The nanobody in this example covered a largely helical surface of its target, together with an adjoining loop, where hydrophobic side chains lay among polar and acidic ones. The target sequence came from the retrovirus-related Pol polyprotein from transposon TNT 1-94 of Araneus ventricosus.

Target sequence: MAFADSCNFEKLNNNNYKQWKFNIKMQLLNLGLIKFVNKQEPVLDAEATKADKQNFELRKAKALSTICLSIDENLKSIVYNIDSPVAALQEIENVFEPRRAQQELEL

Starting nanobody: QVQLQESGGGLVQPGGSLRLSCAASGRTSNTHSMSWFRQAPGKEREFVAVAYKDGGYTFYADSVQGRFTVSRDDAKNTVYLQMNSLKPEDTAVYYCAIRIFESSDSLRSYWGQGTQVTVSA

Predicted structure:
Amino acid sequence: MAFADSCNFEKLNNNNYKQWKFNIKMQLLNLGLIKFVNKQEPVLDAEATKADKQNFELRKAKALSTICLSIDENLKSIVYNIDSPVAALQEIENVFEPRRAQQELEL
Amino acid sequence: QVQLQESGGGLVQPGGSLRLSCAASGRTSNTHSMSWFRQAPGKEREFVAVAYKDGGYTFYADSVQGRFTVSRDDAKNTVYLQMNSLKPEDTAVYYCAIRIFESSDSLRSYWGQGTQVTVSA
Repeated sequence: MAFADSCNFEKLNNNNYKQWKFNIKMQLLNLGLIKFVNKQEPVLDAEATKADKQNFELRKAKALSTICLSIDENLKSIVYNIDSPVAALQEIENVFEPRRAQQELEL
Repeated sequence: QVQLQESGGGLVQPGGSLRLSCAASGRTSNTHSMSWFRQAPGKEREFVAVAYKDGGYTFYADSVQGRFTVSRDDAKNTVYLQMNSLKPEDTAVYYCAIRIFESSDSLRSYWGQGTQVTVSA
């Protein structure tokens, strides 16, 4: 076996969603990136420096890539063209979780 | 600014087939996905199937895998659900949904009104 896969857990497939969801959240927590997938979008401080803004964007991108690279190839359409880790995780949840859409507010 | 019109529901015997249609009108150019959900009496709304742009990947709930086929006609902005080998447990109101990019990192859902499918002898 030349390499382990890029993560320490099985990539998302049709059969492992609950295990995958726990593992991806633990990996994001371990990387210090969990705040980028909370329902509340993180906001930079008003006094943020240029370096702070660059670091924020790099970490957000890392959260997104961590999620996207943990998905089997045949499911990646779920997250194509999504630039937000919150939105990417939301799209995956929309497919795999029976959700009560109790307030899918209309326009 | 998107409107969805479902059609094709009805009463069918077990083992029968139906084809649902959902036509989208309005601003559909930034569509990410078109999908079907269903809600049986007394149960939560559940995912049935989704089609991503250009007839690419499709994905199905386990309960319908192999019996239902989702497809799109992009010229008509329409998604279809071909339902074969219908069972009484498929009885539900079927809803069409469309997910559209508002921005590169934000999506919005629009829902149809639903069409009733009843499978009984």

Every structure and outcome here reflects a computed picture of the interface, and none was measured at the bench. Residues are numbered sequentially along each chain, without an antibody numbering scheme.

At the start, His32 in the binder's first complementarity-determining region (CDR1) hydrogen-bonded to the backbone of target Ile78. In CDR2, Tyr52 lay against target Ser77 and Ile78, and Phe59 against target Val95 and Phe96. CDR3 covered the target loop from Asn81 to Ser84 and formed salt bridges with target Lys60 and Glu91.

## Ser104 to Lys and Asp105 to Ser

Taken together, Ser104 to Lys and Asp105 to Ser were predicted to tighten binding. In CDR3, Lys104 lost the serine's side-chain hydrogen bond to target Asp83 but kept the bond between their backbones. Ser105 gave up a salt bridge with target Lys60 and made a backbone hydrogen bond to Asp83. A more positive loop may have suited that acidic residue, though neither substitution could be credited separately. This mutant became the working design.

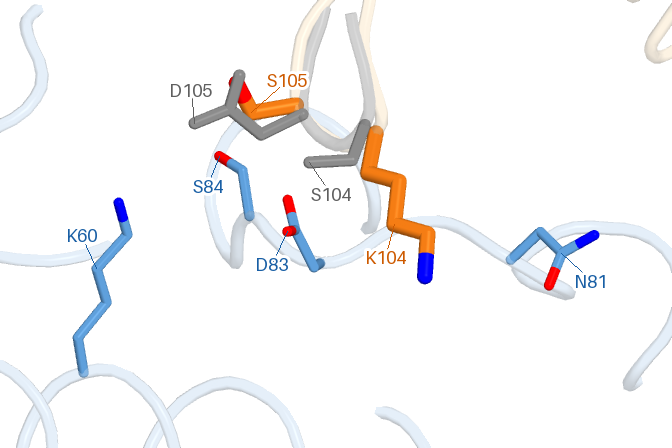
Ser104 to Lys and Asp105 to Ser, with old side chains in gray, new ones in orange, and target Lys60, Asn81, Asp83 and Ser84 in blue. In every panel, a dashed line is a polar contact in that particular model; only those that persist from model to model count as bonds in the text.

## Arg99 to Gly

The binder bearing Arg99 to Gly fell far short of the working design in predicted binding. This CDR3 arginine had paired with target Glu91 and rested on target Leu105. Glycine could supply neither charge nor reach, and the mutant could not be placed reliably on the target.

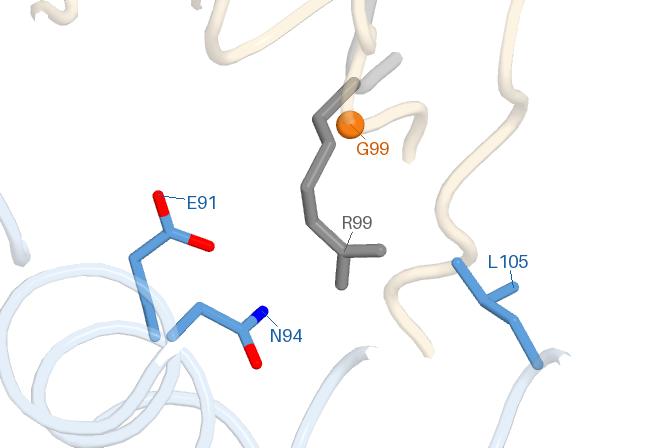
Binder Arg99 to Gly, beside target Glu91, Asn94 and Leu105.

## Gly56 to Pro and Phe101 to Tyr

For Gly56 to Pro with Phe101 to Tyr, predicted binding deteriorated sharply. Gly56 in CDR2 had grazed target Ser77, while Phe101 in CDR3 lay against target Asn81 and Ile82. No dependable complex emerged, so the fault could have been proline's rigid backbone, tyrosine's added hydroxyl, or both.

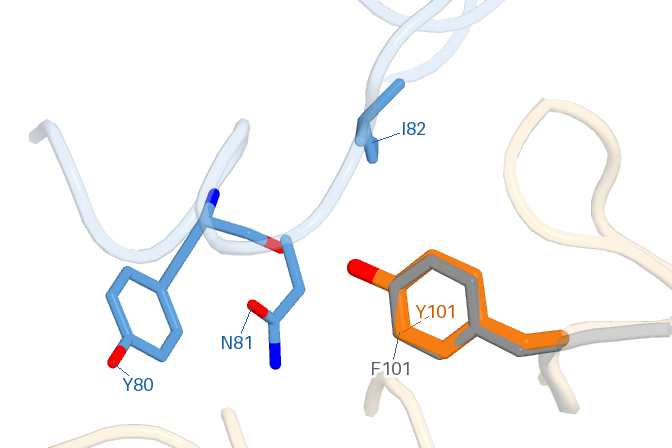
Phe101 to Tyr, laid onto the earlier design's pose, near target Tyr80, Asn81 and Ile82.

## Tyr57 to Asn and Ser105 to Tyr

In the mutant combining Tyr57 to Asn and Ser105 to Tyr, the modelled association was much weaker than in the working design. The first substitution removed a CDR2 ring from target Asn74 and Ser77, and the second added bulk where the binder's backbone met target Asp83. The resulting geometry was uncertain, and either could have been responsible.

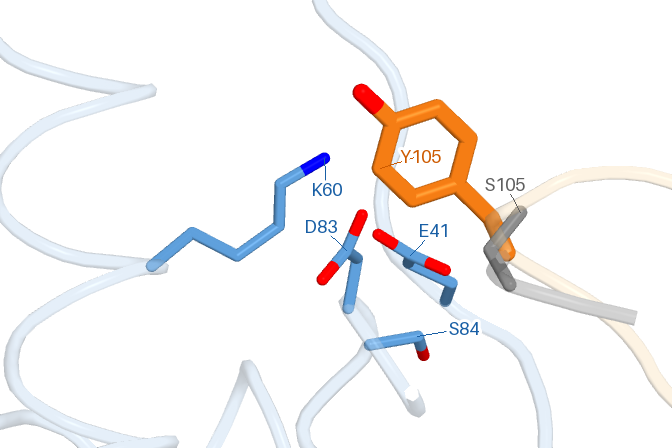
Ser105 to Tyr, near target Glu41, Lys60, Asp83 and Ser84.

## Lys104 to Ser and Ser109 to Thr

As a pair, Lys104 to Ser and Ser109 to Thr were expected to loosen binding. Lys104 had lain against target Asp83, whereas Ser109 only brushed target Leu105. Losing a positive charge near the aspartate was a plausible cause, but with two changes and no trustworthy pose it remained a guess.

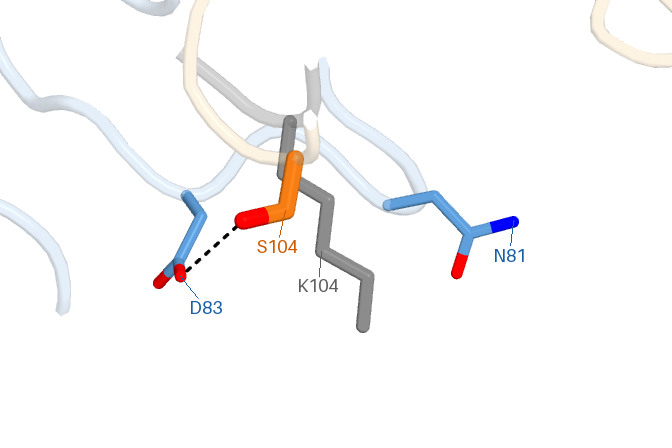
Lys104 to Ser, beside target Asn81 and Asp83.

## Arg99 to Tyr

The binder carrying Arg99 to Tyr was predicted to underperform the working design by a wide margin, and its placement was unresolved. Tyrosine offered bulk but no salt bridge to target Glu91. Together with the glycine result, this suggested that arginine's charge and reach mattered more than simply filling the space.

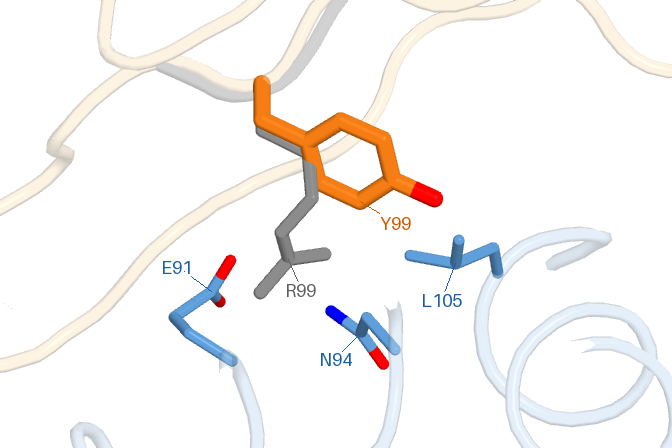
Binder Arg99 to Tyr, laid onto the earlier design's pose, near target Glu91, Asn94 and Leu105.

## Arg108 to Tyr

The computed result for Arg108 to Tyr was that binding deteriorated. This CDR3 arginine had made no consistent contact with the target, yet the mutant lacked a well-defined pose. The contacts did not explain the loss.

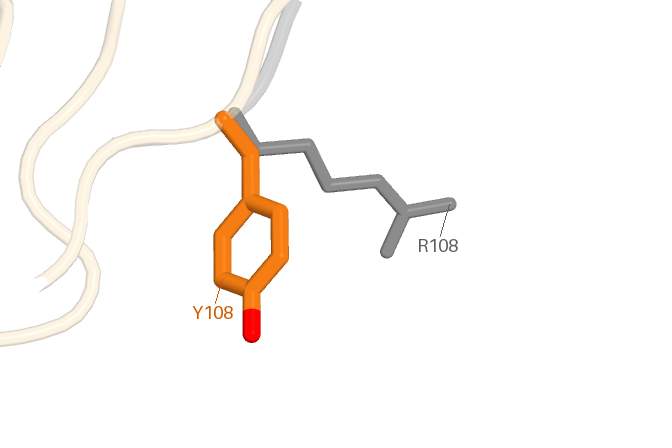
Arg108 to Tyr, with no target residue close enough to be drawn.

## Lys104 to Phe

In the Lys104 to Phe mutant, the predicted hold on the target was far weaker than in the working design. Lysine had met target Asp83 through packing and a backbone hydrogen bond, while phenylalanine gave no reliable arrangement. A bulky, uncharged ring was probably a poor neighbor for the carboxylate.

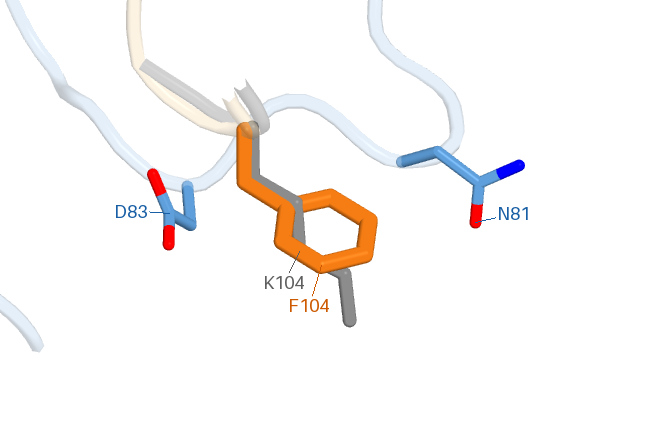
Lys104 to Phe, beside target Asn81 and Asp83.

## Ser105 to His

Taken alone, Ser105 to His was expected to make binding much less tight. The serine's backbone had bonded to target Asp83, but the histidine's contacts could not be assigned with confidence. Its ring may have been too large for this part of CDR3, a reading consistent with the earlier tyrosine mutant.

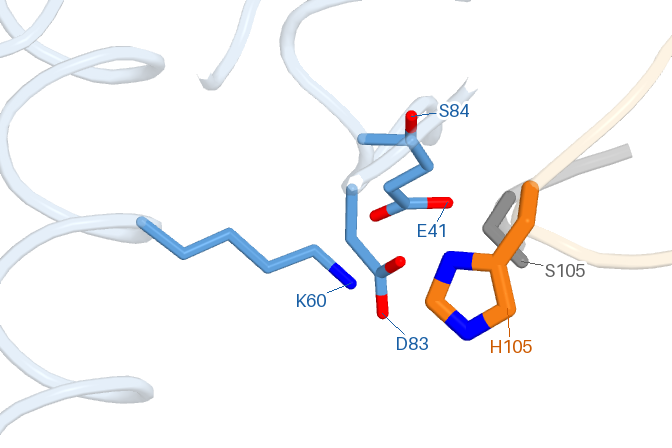
Ser105 to His, near target Glu41, Lys60, Asp83 and Ser84.

## Phe59 to Tyr

The binder bearing Phe59 to Tyr outperformed the working design in predicted binding and replaced it. Both rings rested on target Asn14, Val95 and Phe96. Elsewhere, binder Tyr57 gained a backbone hydrogen bond to target Ser77, binder Leu107 met target Glu91, and binder Ser105 lost its bond to target Asp83. The new hydroxyl showed no hydrogen bond to the target, so the benefit may have come from a subtle resettling of the interface.

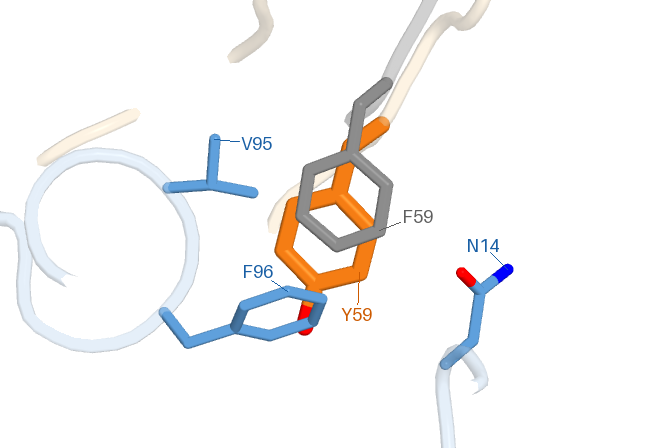
Phe59 to Tyr, beside target Asn14, Val95 and Phe96.

## His32 to Tyr and Lys104 to Ser

For His32 to Tyr with Lys104 to Ser, modelled binding deteriorated greatly. His32 had bonded to the backbone of target Ile78. Tyr32 also reached that of target Tyr80, but the pose shifted, and Ser104 merely skimmed target Glu41 and Ser84 instead of holding Asp83. Binder Tyr52 gained a hydrogen bond to target Glu91, while binder Tyr57 lost one to target Asn14. The new contacts apparently did not repay those lost.

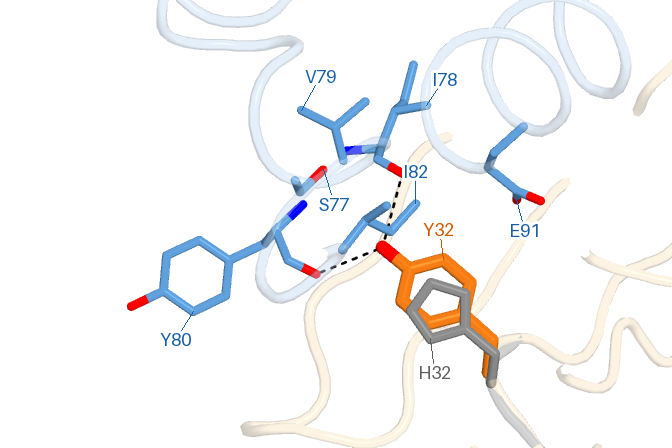
His32 to Tyr, with the old binder laid onto the new pose, near target Ile78, Tyr80, Ile82 and Glu91.

## Phe101 to Asn

In the Phe101 to Asn mutant, the computed association was much weaker than in the working design. Phenylalanine had covered target Asn81 and Ile82, whereas asparagine scarcely reached Asn81. Binder Tyr57 also lost its backbone bond to target Ser77. The short polar amide probably could not replace a broad nonpolar face against the isoleucine.

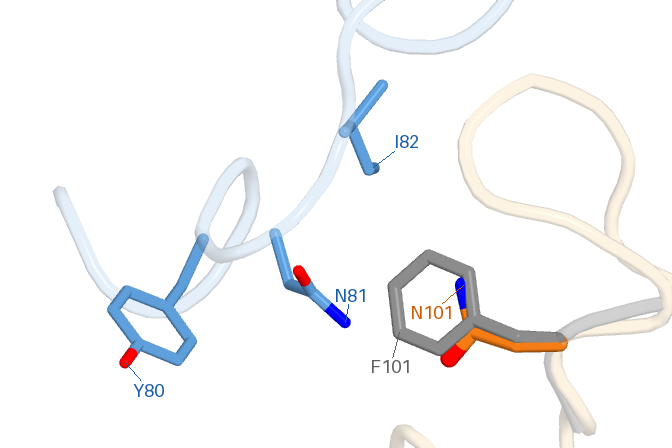
Phe101 to Asn, near target Tyr80, Asn81 and Ile82.

## Tyr57 to Ile and Lys104 to Ile

Together, Tyr57 to Ile and Lys104 to Ile were predicted to loosen binding severely. Tyr57 had hydrogen-bonded to target Asn14 and lain against target Leu75 and Ile78, while Lys104 adjoined target Asp83. Isoleucine offered neither the hydroxyl nor the charge. No convincing pose resulted, and the two effects could not be separated.

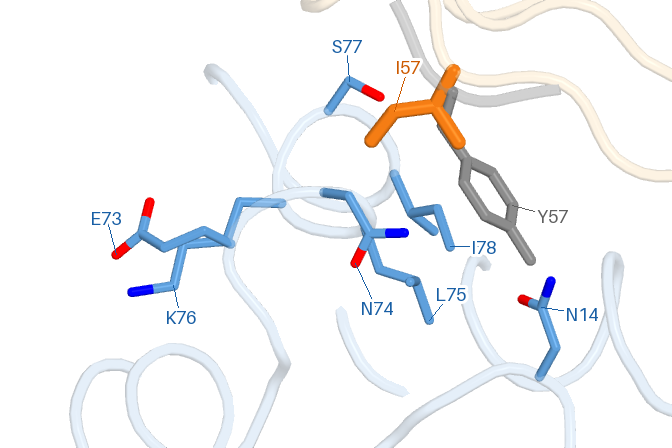
Tyr57 to Ile, laid onto the earlier design's pose, near target Asn14, Leu75, Ser77 and Ile78.

## Ser109 to Asp

The binder bearing Ser109 to Asp was predicted to perform about like the working design. Neither residue made a persistent target contact, which probably explained why the added charge was tolerated. The working design kept its serine.

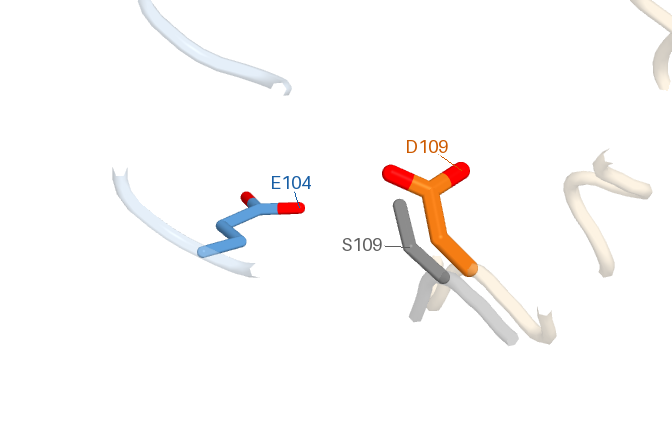
Ser109 to Asp, near target Glu104.

## Gly56 to Ser

The result for Gly56 to Ser was that predicted binding improved. Glycine had only grazed target Ser77, whereas serine hydrogen-bonded to it. This small polar addition apparently outweighed two losses: the backbone bond from binder Tyr57 to target Ser77, and the packing of binder Trp111 on target Leu105. The substitution joined the working design.

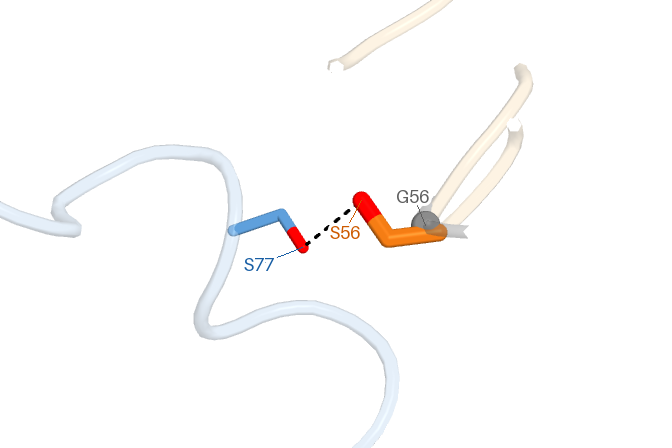
Gly56 to Ser, beside target Ser77.

## His32 to Tyr

In the mutant with only His32 to Tyr, modelled binding was far weaker than in the working design. Tyrosine kept the hydrogen bond to the backbone of target Ile78, but its packing moved from Ile78 to Ile82. The pose shifted again, separating binder Glu44 from target Arg99, and binder Phe37 and Arg45 from target Gln102. The larger ring alone thus seemed enough to disturb even these framework contacts.

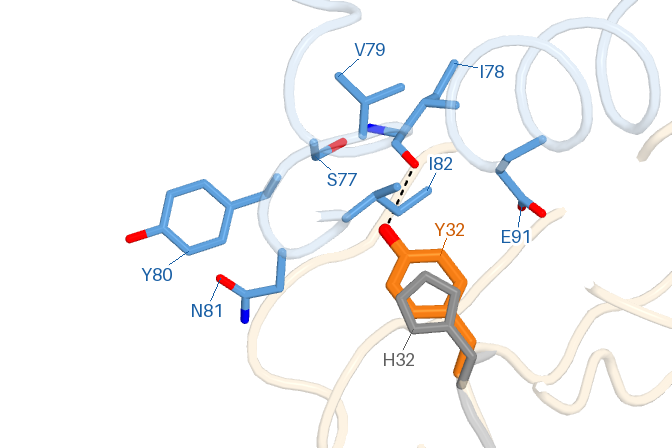
His32 to Tyr, with the old binder laid onto the new pose, near target Ile78, Tyr80, Ile82 and Glu91.

## Tyr52 to Asn

On its own, Tyr52 to Asn was expected to loosen binding greatly. The tyrosine had spanned target Ser77, Ile78 and Val95, and without it the binder had no clear placement. Asparagine was probably too short and polar for this mostly hydrophobic patch.

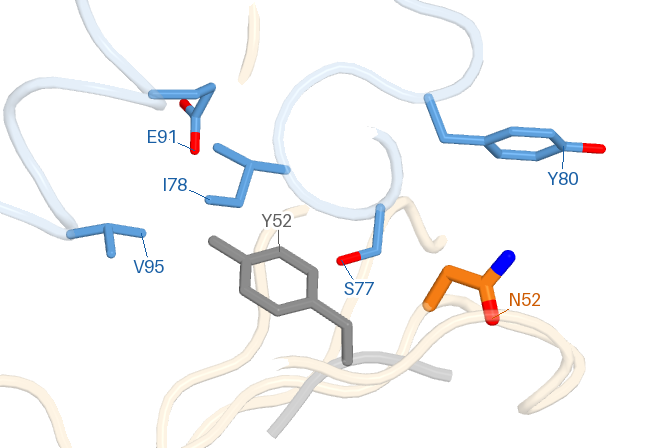
Tyr52 to Asn, near target Ser77, Ile78, Glu91 and Val95.

## Tyr52 to Leu

The binder carrying Tyr52 to Leu fell far below the working design in predicted binding, and its pose was likewise uncertain. Leucine is hydrophobic, like target Ile78 and Val95, so the loss suggested that this site also required tyrosine's length, flat ring or hydroxyl.

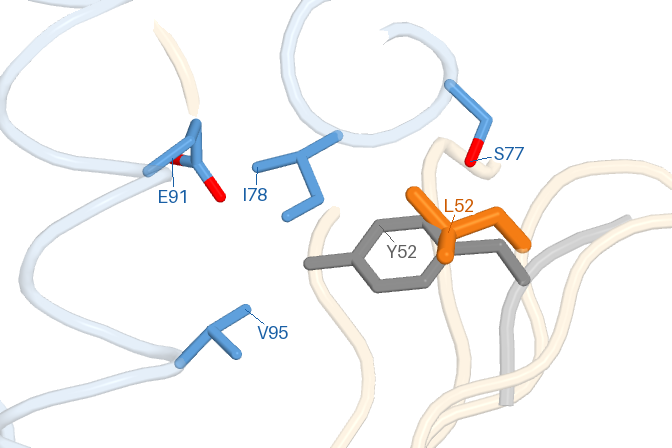
Tyr52 to Leu, near target Ser77, Ile78, Glu91 and Val95.

## Ser56 to Gly and Leu107 to Val

For Ser56 to Gly with Leu107 to Val, computed binding deteriorated steeply. Glycine forfeited the hydrogen bond to target Ser77, while the shorter valine in CDR3 still lay against target Glu91. Reversing the earlier gain probably contributed, but valine's share was unknown.

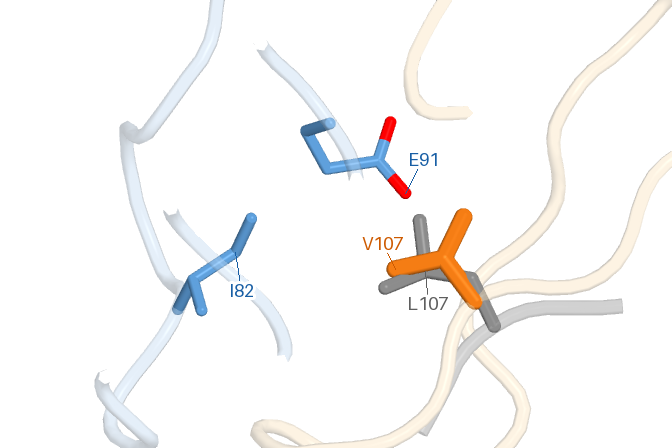
Leu107 to Val, near target Ile82 and Glu91.

## The resulting design

The best design carried Gly56 to Ser, Phe59 to Tyr, Ser104 to Lys and Asp105 to Ser. It was predicted to bind far better than the starting nanobody, although its interface was modelled with only moderate confidence.

Final nanobody: QVQLQESGGGLVQPGGSLRLSCAASGRTSNTHSMSWFRQAPGKEREFVAVAYKDGSYTYYADSVQGRFTVSRDDAKNTVYLQMNSLKPEDTAVYYCAIRIFESKSSLRSYWGQGTQVTVSA

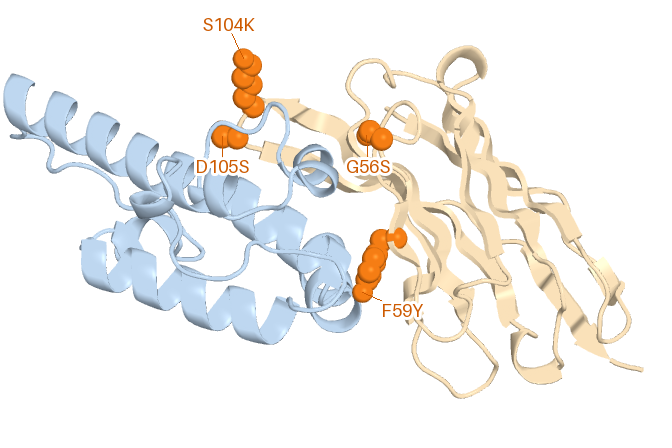
The whole final complex, with the target in pale blue, the binder in pale orange, and side chains that differ from the start as orange spheres.

The predictions favored an aromatic CDR2, with binder Tyr52, Tyr57 and Tyr59 covering target Leu75, Ile78, Val95 and Phe96, and a small polar Ser56 bonding to target Ser77. In CDR1 they favored the compact His32 against the backbone of target Ile78. In CDR3 they favored a positive Arg99 and a nonpolar Leu107 at target Glu91, the Phe101 ring over target Asn81 and Ile82, and Lys104 followed by a small, neutral Ser105 beside target Asp83. The binder's framework completed the modelled interface, with Phe37 and Phe47 on target Gln102 and Pro98, and Glu44 and Arg45 paired with target Arg99 and Glu106, respectively.

Within the binder, the predictions argued against enlarging His32, shortening Tyr52 or Phe101, removing the charge of Arg99, or putting rings at positions 104, 105 or 108. They favored modest polar changes that left the aromatic packing and the overall pose intact.